User: The target is KhpA, an RNA-binding protein from Bifidobacteriaceae, and the binder is an antibody Fv.

Target: MLAQAVEHLIKNIVDFPDDVSVKSHENARGELIRVRVNPEDIGRVIGRNGRTANAVRTVIQAISDHKVRVDIMDVRK

Starting Fv: VH: QVQLVQSGAEVKKPGASVKVSCKAFGYIFLKHGIHWVRQAPGQGLEWVGWISMNSDLTKYAQKFQGRVTMTRDTSISTAYMELSRLRSDDTAVYYCARGQILGDSWFIDVWGQGTMVTVSS VL: DIQMTQSPSSVSASVGDRVTIACRASQDIGKYLNWYQQRPGKAPQLLIYAASTLYSGVPSRFSGSGSGTDFTLTINSLQPEDFATYYCQQSDSWPETFGGGTKLEIK

The two are predicted to dock like this:
Amino acid sequence: MLAQAVEHLIKNIVDFPDDVSVKSHENARGELIRVRVNPEDIGRVIGRNGRTANAVRTVIQAISDHKVRVDIMDVRK
Amino acid sequence: QVQLVQSGAEVKKPGASVKVSCKAFGYIFLKHGIHWVRQAPGQGLEWVGWISMNSDLTKYAQKFQGRVTMTRDTSISTAYMELSRLRSDDTAVYYCARGQILGDSWFIDVWGQGTMVTVSS
Amino acid sequence: DIQMTQSPSSVSASVGDRVTIACRASQDIGKYLNWYQQRPGKAPQLLIYAASTLYSGVPSRFSGSGSGTDFTLTINSLQPEDFATYYCQQSDSWPETFGGGTKLEIK
């Protein structure tokens, strides 16, 4: 499952893997995977200029057989 | 060579069910979802639904909700469509077809040969 | 659901002619419009995806244009093998939907 793949990737990036929550939703245009992490990990997951988040999106899109978006919830905003 | 090979023609009575198989060759089965599309004699193409090969997602056209089930067996690279409570207007050729994603583009690139399902008394 | 309307439903033409086929979506589908050719007794085959991108192996006499709601398939210099039925299909949203088809017949 794509959500499990996202969860696995994120848990290996963060300092607080037990705080990772990944949920999948769908609508008419595809799948939306929402990622929540410990606020202390948000910077690590997004990365400089969003490079880490974009890398995660690229990997998940490459293995997907449908439209998928990965949304990393930045609760600090 | 990429190819989808479907099971043979079926003749059914109203009220029965039919299960059509679609075996994939020549590509990584898990990387591509499978569409099912039907065509009644002399009519146009009608989308029945789609099944993901690497997730739990399935999507059915509303008119088939509750009567269609799409499944897969990844160990033999085969997709299935089962249609229940058959009616005479379900008589059609049923195609499986490979979904493709290139960048943000989304389309069907390879079609099976079709399976004729005839529903008559 | 997104309705796809093709026009004309049929067209008669001669070898060498230029033919255009229209497809209209009931709502904005961006570029997510595909074209398929179906020869009599055969499965459909992909011609064009993303409104205007020619699929591998498809002759360059086929072209597509449009975005949003209005799309066109053009066949330049018709060949005998082009007499078939053509379908548009939107891939923007589930459920995906096909147009009613345009039958291209020899004059």

Where do they meet?

Expert: The site centres on two target loops, one carrying Ala28 and Arg29, the other Asp65, His66 and Lys67. All structures and binding outcomes here are computed, not measured. Numbering is sequential along each chain; binder residues are marked VH or VL, and unmarked residues are the target's.

User: What does VH N54Y do? The asparagine hydrogen-bonds to the Ile63 backbone and contacts Asp65.

Expert: Predicted affinity falls sharply from the starting level. No reliable pose emerges; the ring may be too bulky to replace a small, hydrogen-bonding amide.

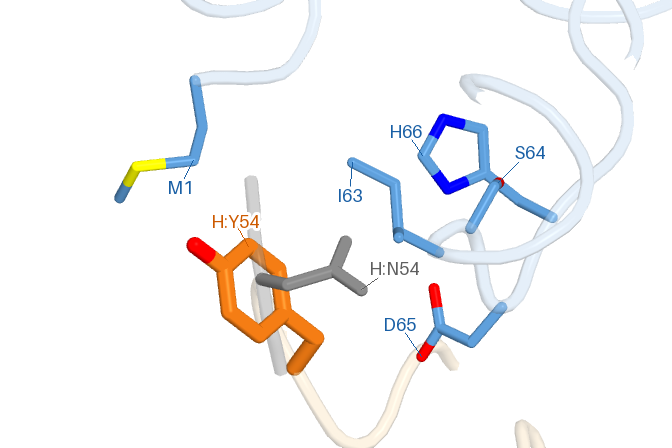
VH N54Y near Ile63 and Asp65, with the old side chain gray, the new one orange and target residues blue. Dashes in these pictures mark polar contacts in a single prediction; a bond that most other predictions lack is treated as absent in the text.

User: What about VH K31H with VL S93V and W94F? The lysine grazes Ala62, Ser64 and Asp65, the serine touches Ala28, and the tryptophan meets Ala28, Gly30 and His66.

Expert: This mutant is a much poorer predicted binder, with no clear placement. Shrinking the tryptophan may weaken support across both loops, though its effect isn't isolated.

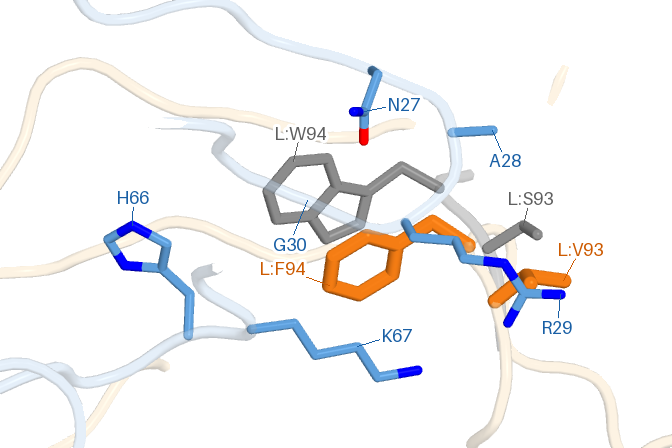
VL W94F and S93V near Ala28, Gly30 and His66.

User: And VH D56G, L57Y, I101T and S105F? The aspartate brushes Met1, the leucine touches His66, the isoleucine covers Asp65 and His66, and the serine has no stable partner.

Expert: The predicted effect is strongly negative. The pose is uncertain, perhaps because two hydrophobic neighbours of His66 change at once.

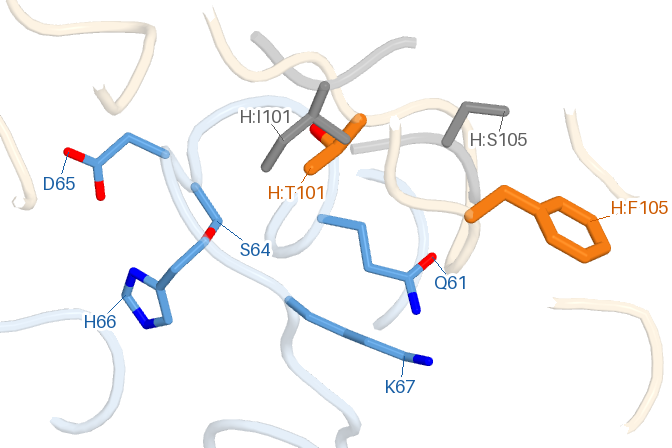
VH I101T and S105F near Gln61, Asp65 and His66.

User: VH Met53 hydrogen-bonds to Asp65 through its backbone. How does VH M53L fare?

Expert: Predicted affinity decreases. The backbone bond survives, so the contacts don't explain the loss.

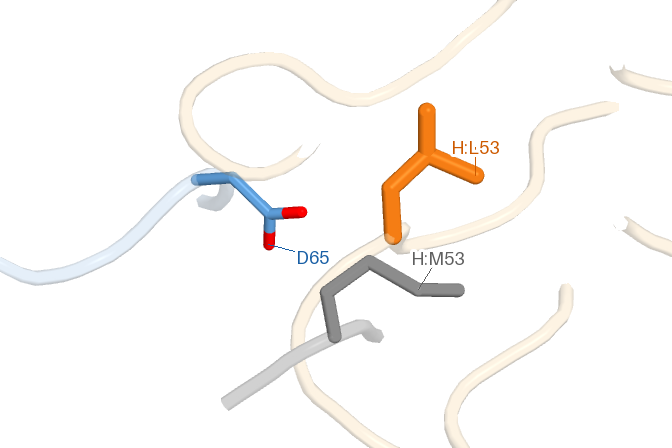
VH M53L beside Asp65.

User: Suppose VH K31Y and I101D join VL D92I and W94V. The lysine skims Asp65, the isoleucine rests on Asp65 and His66, the aspartate pairs with Arg29, and the tryptophan spans both loops.

Expert: The set is predicted to diminish binding. No dependable pose results; removing a salt bridge and putting an acid near Asp65 are both plausible costs.

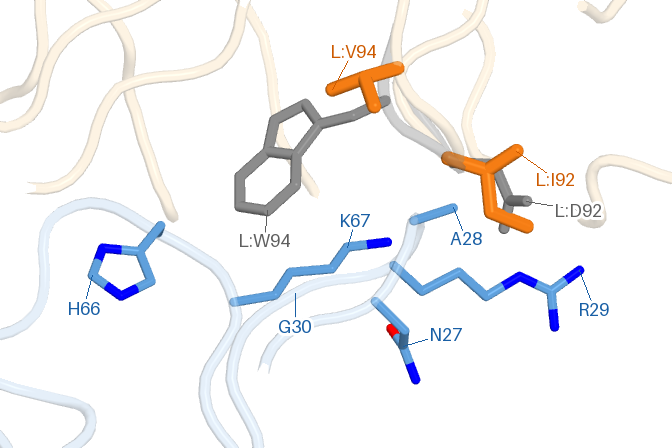
VL D92I and W94V near Ala28, Arg29 and His66.

User: What of VH W50R and S55N with VL Y32E and S93G? The tryptophan lies against Asp65 and His66, VH Ser55 grazes His66, the tyrosine grazes Lys67, and VL Ser93 meets Ala28.

Expert: Predicted affinity falls steeply, and the complex has no convincing arrangement. Losing the aromatic face against His66 may contribute.

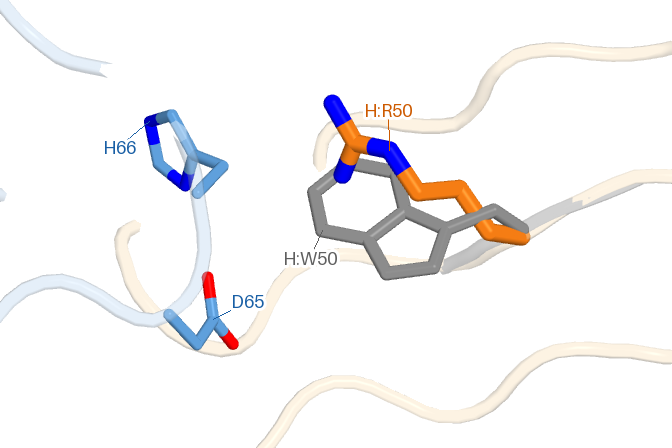
VH W50R beside Asp65 and His66.

User: How about VH W50N, S52K and L57T? The tryptophan and leucine both touch His66, while the serine hydrogen-bonds to Asp65.

Expert: This is a poorer predicted binder, without a trustworthy pose. Lysine probably cannot reproduce serine's short-reach bond, and the other replacements offer His66 less surface.

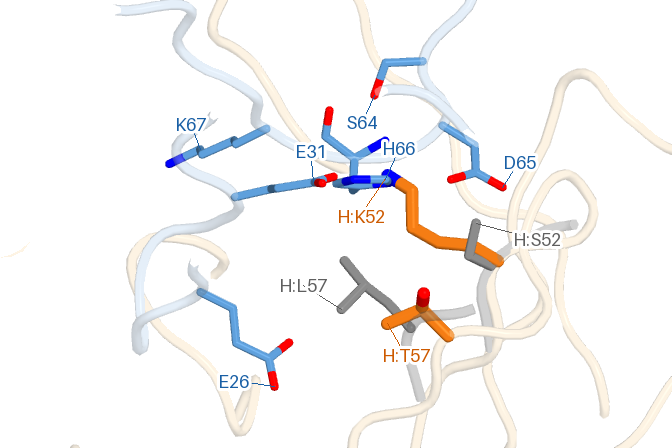
VH S52K and L57T near Glu26, Asp65 and His66.

User: VH Trp106 leans on His66 and Lys67. What happens with VH W106F?

Expert: Predicted affinity rises, and this mutant replaces the start as the current lead. Phenylalanine keeps both contacts, and VL Asp92 gains a salt bridge to Lys67. The smaller ring may give that pair room to meet.

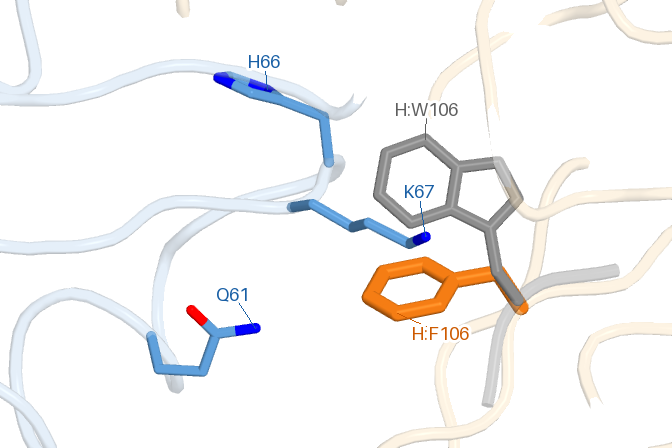
VH W106F near His66 and Lys67.

User: On that lead, what does VH G99F do? The glycine has no consistent target contact.

Expert: Predicted affinity decreases greatly. The new ring reaches Asp65 and VH Leu57 meets Glu26, but VH Phe106 loses His66. In this setting, the added bulk may disturb neighbouring packing.

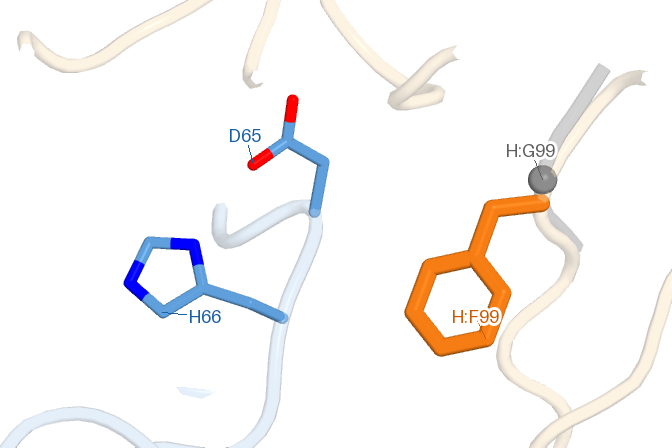
VH G99F beside Asp65 and His66.

User: And VH L57Y and F106W with VL S91N and W94Q? The leucine touches Glu31 and His66, the phenylalanine His66 and Lys67, and the tryptophan Ala28, Gly30 and His66; the serine brushes Lys67.

Expert: They are predicted to diminish binding severely, leaving no well-defined pose. Undoing the favorable VH W106F probably accounts for some of the loss.

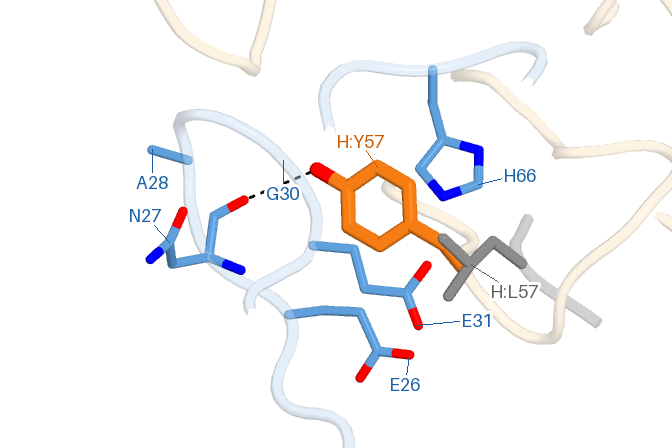
VH L57Y near Glu26, Glu31 and His66.

User: Consider VH G33K, M53N and S55V with VL D92S. The glycine and methionine backbones bond to Asp65, the serine skims Met1 and His66, and the aspartate pairs with Arg29 and Lys67.

Expert: The predicted effect is very negative, and the Fv sits differently. VH Lys33 bonds to the backbones of Gln61, Ala62 and Ser64, VH Val55 touches Ile63, and VH Asn53 has no lasting contact. VL Ser92 hydrogen-bonds to Arg29. These additions apparently cannot replace the lost Asp65 bonds and salt bridges.

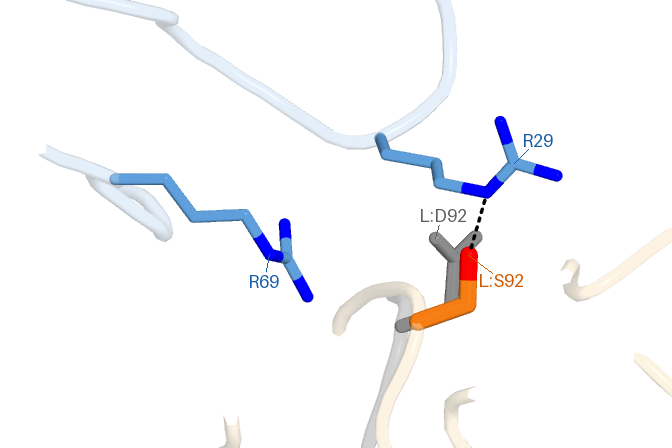
VL D92S near Arg29 and Arg69.

User: What about VH L57S and F106Y with VL K31S? The leucine contacts Glu31 and His66, the phenylalanine His66 and Lys67, and the lysine nothing consistently.

Expert: This mutant is a far poorer predicted binder. VH Ser57 only brushes Glu26, VH Tyr106 keeps just Lys67, and VL Ser31 stays unengaged. VL Trp94 loses Gly30 and His66, and VH Gly33 loses Asp65, suggesting a general loosening around His66.

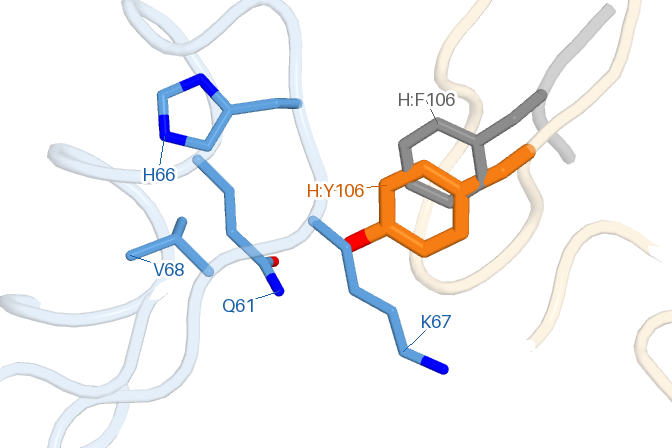
VH F106Y near His66 and Lys67.

User: VH Asn54 still bonds to the Ile63 backbone and rests on Asp65. What does VH N54Q give?

Expert: Predicted affinity falls. Glutamine keeps the Ile63 bond, bonds to Asp65 and touches Ser64, while VH Ile101 and VH Phe106 reach Gln61. However, VH Gly33 loses Asp65 and VH Phe106 loses His66, so the longer amide may nudge the target loop out of place.

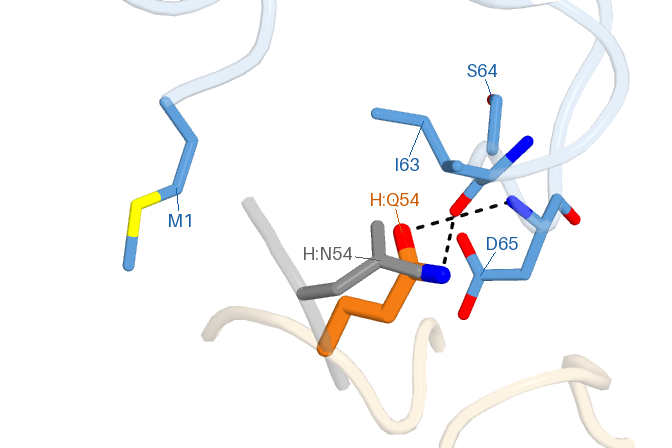
VH N54Q near Ile63, Ser64 and Asp65.

User: And VH N54Q, G99F and D104N with VL S91G? The asparagine contacts Ile63 and Asp65, the glycine and aspartate lack steady partners, and the serine grazes Lys67.

Expert: The combination is predicted to boost binding and becomes the current lead. VH Gln54 holds Ile63 and Asp65, VH Phe99 lies across Asp65, His66 and Lys67, VH Asn104 hydrogen-bonds to Gln61, and the VL Gly91 backbone bonds to Lys67. VH Ile101 gains Gln61 and Ser64, and VH Phe106 gains Arg69, although VH Gly33 and VH Trp50 lose Asp65 and VH Leu57 loses His66.

VH N54Q and G99F are each unfavorable alone, so context seems to matter. Together, the four mutations may let the interface settle around the new ring, but none can take sole credit.

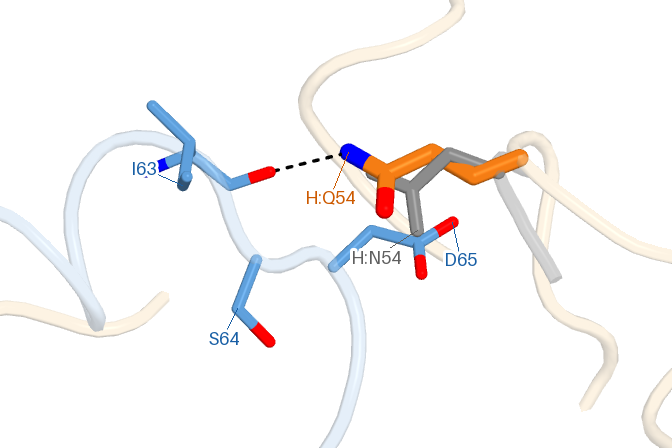
VH N54Q beside Ile63, Ser64 and Asp65.

User: From there, what about VH N104G with VL G91S and E96D? The asparagine bonds to Gln61 through backbone and side chain, the glycine bonds to Lys67, and the glutamate forms a salt bridge with Lys67.

Expert: Predicted affinity increases, making this the current lead. VH Gly104 and VL Ser91 keep the backbone bonds, which evidently don't require the previous residues. VL Asp96 keeps the salt bridge, and VH Gly33 again bonds to Asp65, though VL Asp92 loses its packing against Arg29. A shorter acid or a more flexible VH loop may improve the fit.

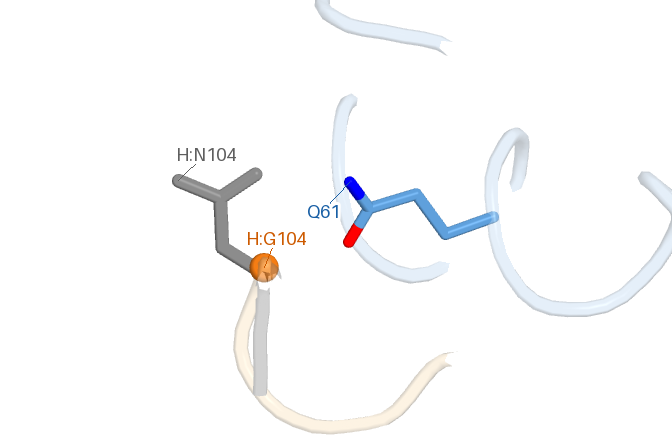
VH N104G beside Gln61.

User: How do VH F106W and VL D92E and W94D fare? The phenylalanine rests on Lys67 and Arg69, the aspartate pairs with Arg29 and Arg69, and the tryptophan touches Lys67 and shares a backbone bond with Ala28.

Expert: Predicted affinity falls a long way. VH Trp106 adds Val68, VL Glu92 keeps both salt bridges, and VL Asp94 pairs with Lys67. Yet VH Lys59 loses Glu26, VH Gly104 loses Gln61, and VL Tyr32 loses its bond to Arg69. The local gains seem to cost polar links elsewhere.

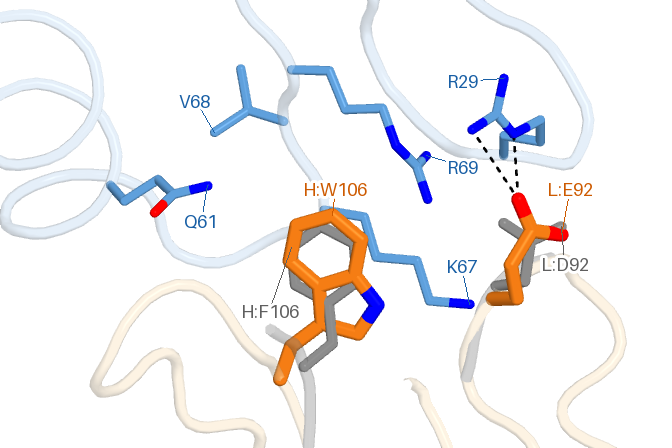
VL D92E and VH F106W near Arg29, Lys67 and Arg69.

User: VH Phe99 spans Asp65, His66 and Lys67. What does VH F99Q do?

Expert: The predicted effect is strongly negative, with no credible pose. A flexible amide probably cannot replace the ring's broad packing surface.

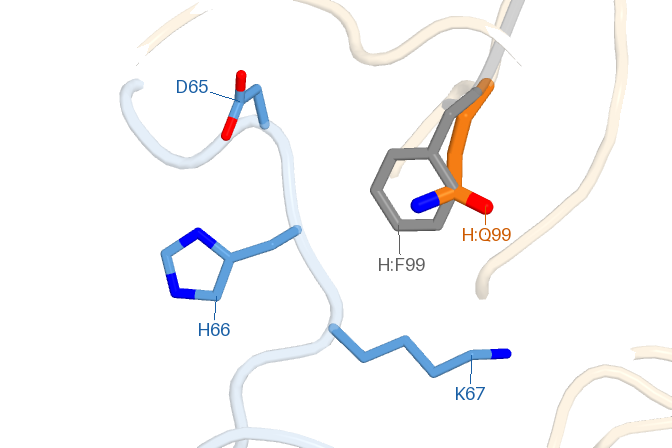
VH F99Q near Asp65, His66 and Lys67.

User: And VH F99R, replacing the same ring against those residues?

Expert: It is a much poorer predicted binder, and its placement is unresolved. Arginine could in principle pair with Asp65, but it sacrifices the ring and may be repelled by Lys67.

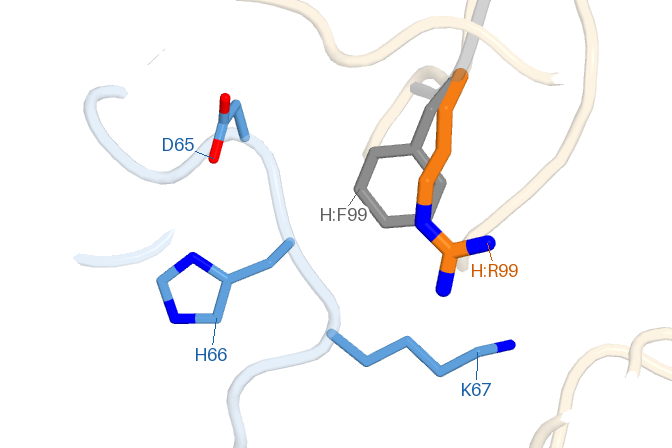
VH F99R near Asp65, His66 and Lys67.

User: Which design is best overall?

Expert: The current lead, a far better predicted binder than the start. It carries VH N54Q, G99F, D104G and W106F plus VL E96D; VL position 91 is back to serine.

Final Fv: VH: QVQLVQSGAEVKKPGASVKVSCKAFGYIFLKHGIHWVRQAPGQGLEWVGWISMQSDLTKYAQKFQGRVTMTRDTSISTAYMELSRLRSDDTAVYYCARFQILGGSFFIDVWGQGTMVTVSS VL: DIQMTQSPSSVSASVGDRVTIACRASQDIGKYLNWYQQRPGKAPQLLIYAASTLYSGVPSRFSGSGSGTDFTLTINSLQPEDFATYYCQQSDSWPDTFGGGTKLEIK

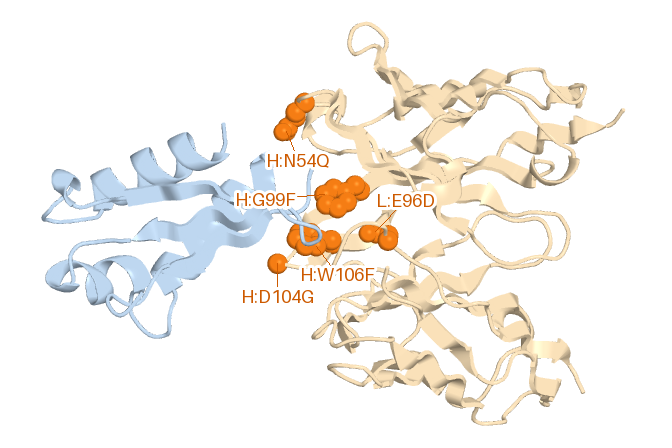
The final complex, with the target pale blue, the binder pale orange and side chains that differ from the start as orange spheres.

User: What does this target want from a binder?

Expert: The predictions favor hydrogen bonds around Asp65, supplied by a small VH Ser52 and the backbones of VH Gly33, Met53 and Gln54, whose amide also reaches the Ile63 backbone. They favor aromatic packing along the adjoining stretch: VH Trp50 on His66, VH Phe99 across Asp65 to Lys67, VH Phe106 on Lys67 and Arg69, and VL Trp94 on Lys67. Complementary charges complete the site, with VL Asp92 facing Arg29 and Arg69, VL Asp96 facing Lys67, and VH Lys59 facing Glu26. VH Ile101 and the VH Gly104 backbone extend the interface to Gln61.

They disfavor tyrosine at VH 54, leucine at VH 53, and glutamine or arginine in place of VH Phe99. Every mutant replacing VH Trp50, VH Leu57, VL Asp92 or VL Trp94 also fares worse, though always alongside other mutations. VH Gln54 and VH Phe99 are favored only as part of a combination, so avoid introducing either alone.